Design review of a minibinder against TsaE

The target is the tRNA threonylcarbamoyladenosine biosynthesis protein TsaE from the Bacteroidota/Chlorobiota group: MTSLRSHSAEETMRFGNTFALSLKRGDVVAFIGELGSGKTHFISGVCAGLGAHGHISSPTFTIINEYPADGFSVVHIDLYRIVSRADFAELGIGEYFNDRSICLIEWGERIIDYLPDEYVKVKLTYGAEDSERLITIDQVLRESKKASGVVA

The starting design is a helical minibinder of 91 residues: MSEELREELLELIRELAKKLNKEEFFDAVVEIFKELIKGMSDKKKREAILAMMEILSNFYEKQEKNKGPDDFDADDVDEFMERLAEVFRSQ

The site on the target centers on a helical stretch carrying E11, R14, F15, T18, F19, L21 and S22. Strands contribute T2, L4, R5, I137 and Q139, and loops add H7, K24, D27 and E132, so both nonpolar and charged surface are on offer. All structures and binding outcomes here are predictions, with no affinity measurements behind them.

Each step mutates the current lead and is compared with it. At first that is the starting design, which has no reliably predicted position on the target and so no contacts that can be assigned.

The first step is L50→Q, which puts a polar amide in place of a leucine in the binder's third helix. With this mutation, the binder is expected to bind less tightly, and it is dropped. The variant has no dependable placement either. Loss of nonpolar surface is a possible cause, but there are no contacts to confirm it.

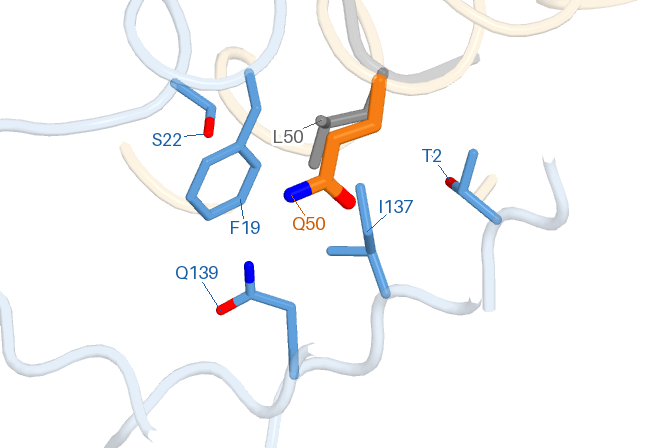
L50→Q is shown with target T2, F19, S22, I137 and Q139, with the old side chain in gray, the new one in orange and target residues in blue. Dashes in these pictures mark polar contacts in a single prediction; a bond that most other predictions lack is treated as absent in the text.

Next, A85→L enlarges a small side chain in the binder's fourth helix. Once it is made, the binder is predicted to hold the target more loosely, so alanine stays. The docking remains uncertain and offers no explanation.

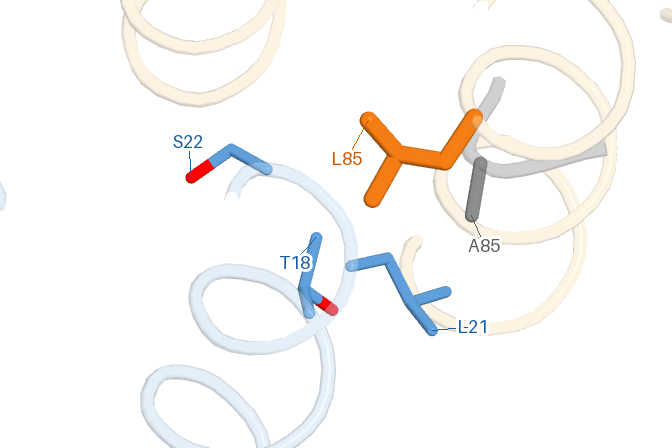
A85→L is shown with target T18, L21 and S22, with the old binder laid onto the new pose.

Back in the third helix, M53→Q trades methionine for a polar side chain of similar length. The binder carrying it underperforms the current lead in predicted binding and is set aside. Its position is still unresolved, so a preference for nonpolar chemistry here is only a suggestion.

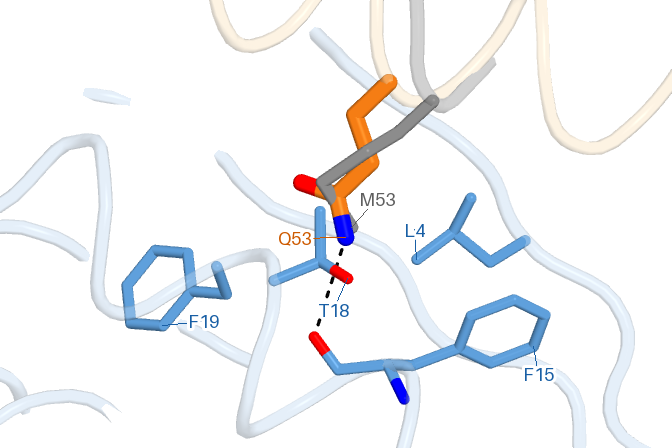
M53→Q is shown with target L4, F15, T18 and F19.

R89→Y replaces a positive charge near the end of the fourth helix with an aromatic ring. Predicted binding under this mutation is about the same, and the current lead stands. No definite interface emerges.

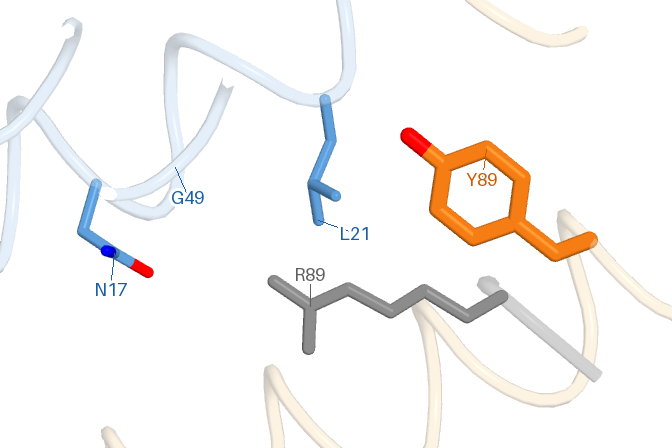
R89→Y is shown with target N17, L21 and G49.

The following step pairs E61→D, which shortens an acid in the third helix, with R89→M, which removes the fourth-helix charge. When the pair is modeled, the complex is essentially unaffected, and neither is kept. With the placement still in doubt, little can be learned about either position.

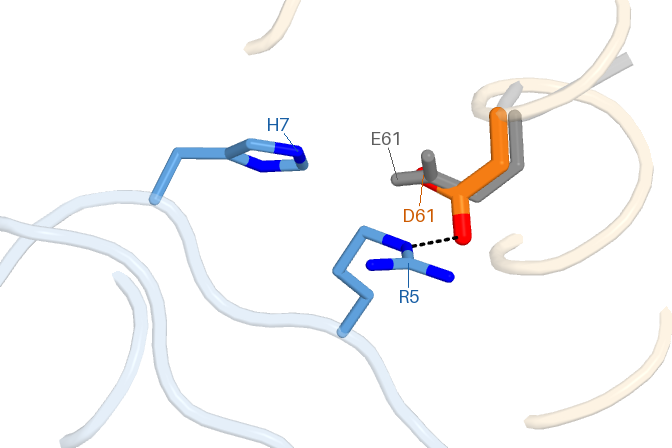
E61→D is shown with target R5 and H7.

I49→V takes one carbon off a branched side chain in the third helix, again with no established contacts. This mutation boosts predicted binding, and the variant becomes the current lead. The binder now has a well-defined position, with V49 resting against target L21 and S22. The smaller side chain probably lets the helix settle closer to the target.

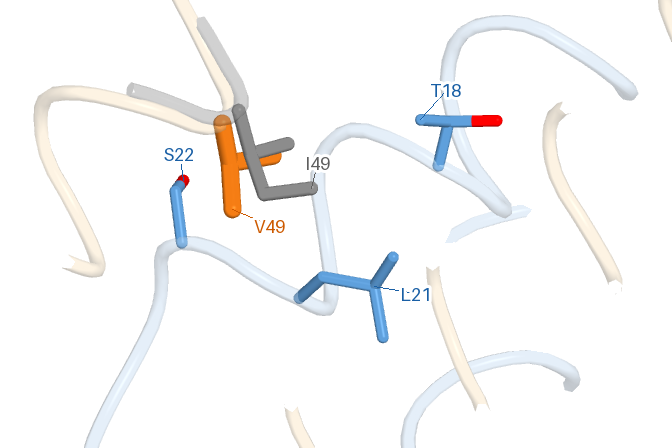
I49→V is shown with target T18, L21 and S22.

M53→F alters a methionine that, in the current lead, lies against target L4, F15, T18 and F19. With phenylalanine there, the binder is expected to bind far less tightly, and methionine stays. The defined docking disappears. Although the patch is largely nonpolar, a broad, rigid ring may not fit where a flexible chain does.

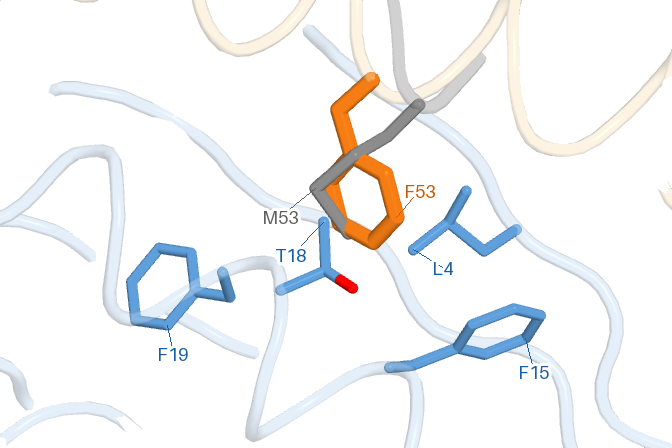
M53→F is shown with target L4, F15, T18 and F19.

V49→L changes the valine that touches target L21 and S22. Once leucine is in place, the binder is predicted to bind more loosely, so valine is retained. The placement becomes uncertain again. Leucine and isoleucine are each a carbon larger than valine and both fare worse, which suggests limited room.

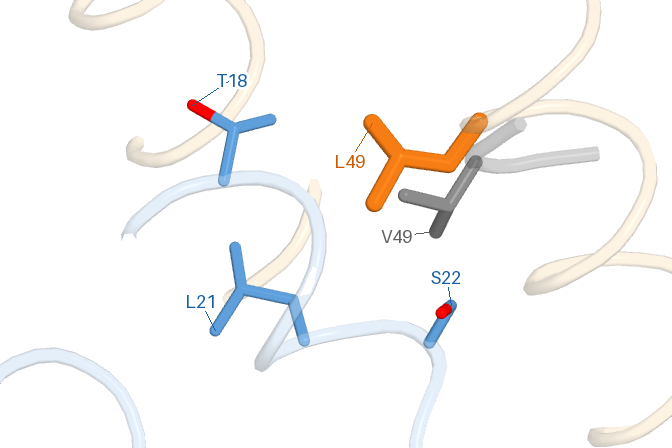
V49→L is shown with target T18, L21 and S22.

L50→K introduces a positive charge where leucine contacts target F19, S22, I137 and Q139. This variant falls far short of the current lead in predicted binding and is discarded. It has no reliable position on the target. Burying a charge beside F19 and I137 is likely to be costly, in keeping with the earlier result for polar glutamine.

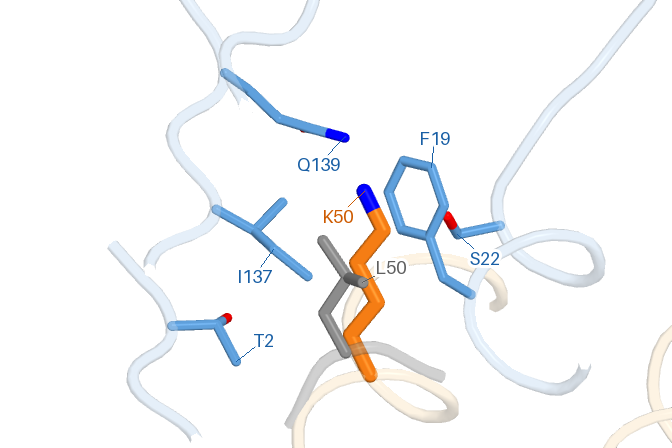
L50→K is shown with target T2, F19, S22, I137 and Q139, with the variant laid onto the earlier design's pose.

L50→I and E61→M come together. The leucine occupies the patch just described, while the glutamate lies against target R5 and hydrogen-bonds to target H7. Predicted binding under the pair is severely impaired, and both are dropped. The binder again cannot be placed with confidence. Isoleucine branches closer to the backbone and may fit poorly, and methionine gives up the acid's polar interactions, but the blame cannot be divided between them.

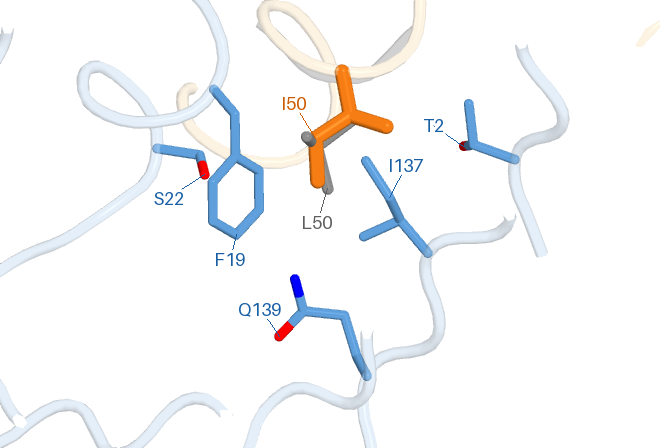
L50→I is shown with target T2, F19, S22, I137 and Q139.

M53→E puts an acid in place of the methionine that meets target L4, F15, T18 and F19. When it is modeled, the complex is strongly destabilized, and the current lead is unchanged. No dependable interface remains. A carboxylate would presumably have to shed water here without gaining a compensating charge.

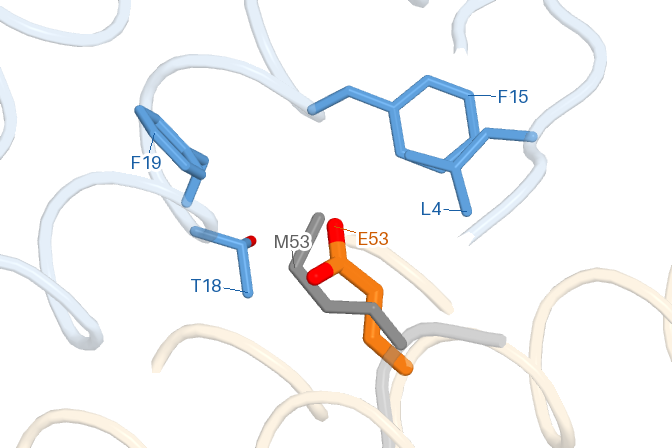
M53→E is shown with target L4, F15, T18 and F19, with the variant laid onto the earlier design's pose.

L56→A trims a third-helix leucine that has no consistent contact with the target. This mutation greatly boosts predicted binding and joins V49 in the current lead. The alanine makes no consistent contact either, but the binder shifts. Binder D27 gains a salt bridge to target R14, binder K34 meets target L21, and binder D42 meets target K24. Meanwhile binder R46, L50 and D78 lose contacts with target K24, S22 and R14, respectively. The effect seems indirect, perhaps because less bulk lets the binder's helices sit differently and brings the second helix to the target.

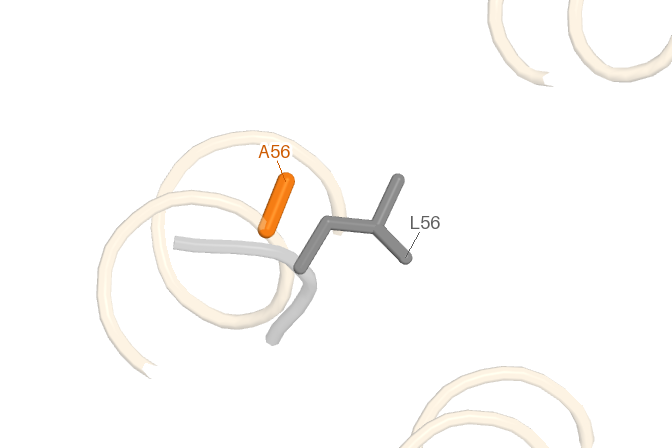
L56→A is shown with no target residue close enough to be drawn.

The next step combines M53→L and E61→D. The methionine touches target L4, F15, T18 and F19, and the glutamate now has a salt bridge to target R5 as well as its hydrogen bond to target H7. With both mutations, the binder is expected to bind more tightly, and both are carried forward.

L53 keeps F15, T18 and F19 but no longer reaches L4. D61 keeps the salt bridge and hydrogen bond and also rests against H7, though it sits near the like charge of target E132. Binder F26, V30 and E64 gain contacts with target R14, T18 and H7, respectively, while binder E54 loses a hydrogen bond to the backbone of target S3. The shorter side chains may allow a closer fit, but neither can be credited alone. E61→D has appeared before only in a neutral pair on a poorly docked binder.

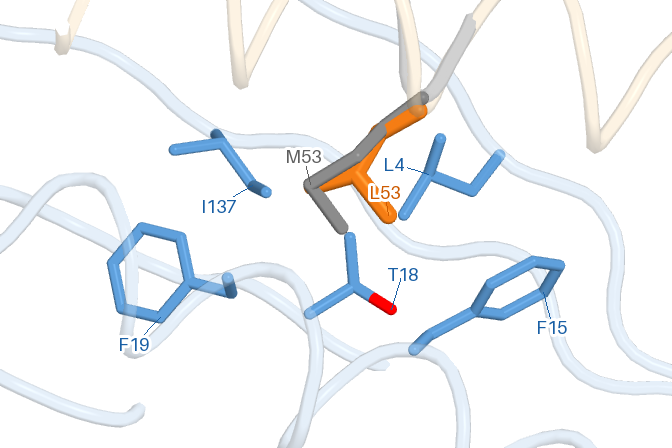
M53→L is shown with target L4, F15, T18, F19 and I137.

L50→S and L53→M change neighbors on the third helix. L50 currently touches target T2, F19 and I137, and L53 touches target F15, T18 and F19. Once both are made, the binder is predicted to bind far more loosely, so the leucines stay.

S50 hydrogen-bonds to T2 but gives up F19 and I137, while M53 extends to L4 and I137. Binder M52 gains target L21 and binder Y60 gains target E11 and F15, but binder F26 leaves target R14 and F15, and binder V30 leaves target T18. Since earlier leads tolerate methionine at 53, the small polar serine is the likelier cause, although this step does not isolate it.

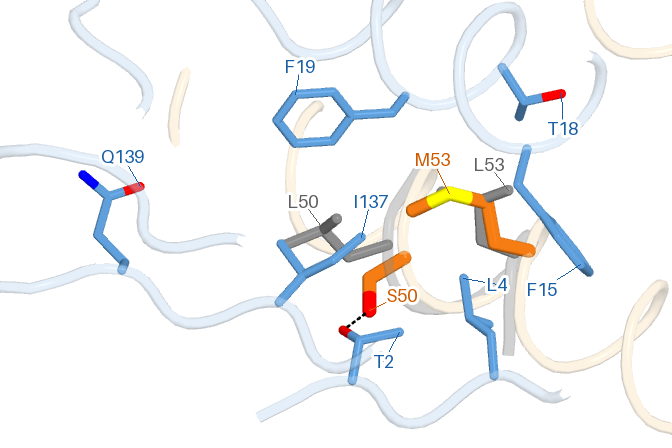
L50→S and L53→M are shown with target T2, L4, F15, T18, F19, I137 and Q139.

N21→D adds a negative charge to a binder loop, at a position with no consistent target contact. The variant underperforms the current lead in predicted binding by a wide margin and is not kept. D21 has no steady partner on the target either, yet binder F26 and V30 lose the same contacts as in the previous step. Binder Y60 again meets target E11 and F15, and binder D78 meets target R14. Direct contacts do not explain the result, but the charge may disturb the loop leading into the second helix.

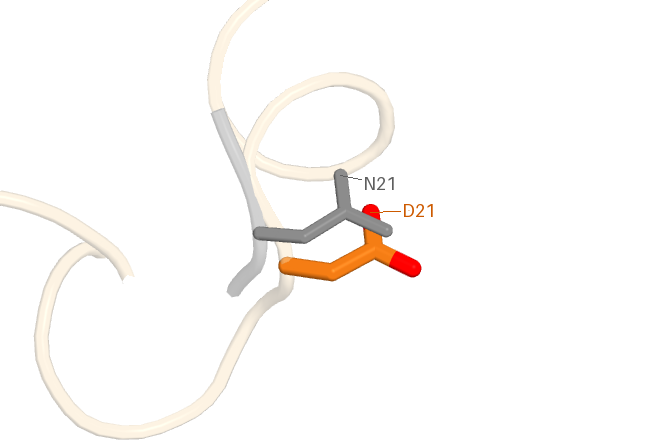
N21→D is shown with the old binder laid onto the new pose and no target residue close enough to be drawn.

The best design overall carries I49→V, M53→L, L56→A and E61→D. It has a confidently modeled interface and is predicted to bind far better than the start: MSEELREELLELIRELAKKLNKEEFFDAVVEIFKELIKGMSDKKKREAVLAMLEIASNFYDKQEKNKGPDDFDADDVDEFMERLAEVFRSQ

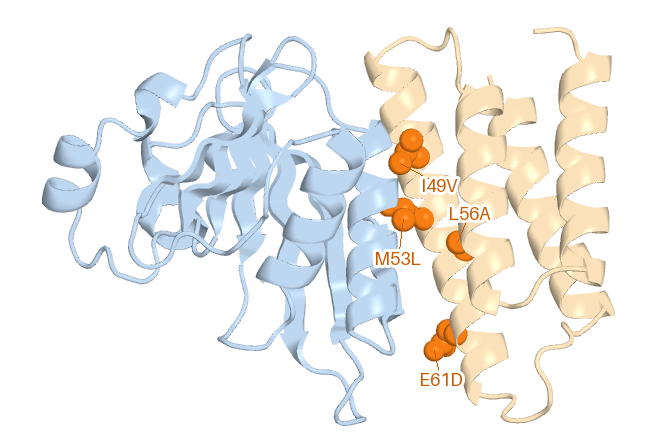
The whole final complex is shown with the target in pale blue, the binder in pale orange and the side chains that differ from the start as orange spheres.

For this target, the predictions favor a nonpolar center of carefully sized side chains on the binder's third helix. That means valine at 49 against target L21 and S22, leucine at 50 against target T2, F19 and I137, and leucine, or possibly methionine, at 53 against target F15, T18 and F19. They disfavor extra bulk at 49, polar or charged residues at 50 and 53, and phenylalanine at 53.

Around that center, the favored model has an acid at binder 61 facing target R5 and H7, and salt bridges from binder D27 to target R14 and from binder R46 to target D27. Binder F26 and V30 on the second helix cover target R14, F15 and T18. These outer contacts are not tested individually, but the F26 and V30 contacts are lost in two variants predicted to be much weaker. Positions without direct contact matter too: the predictions favor a small alanine at binder 56 and keeping the uncharged asparagine at binder 21.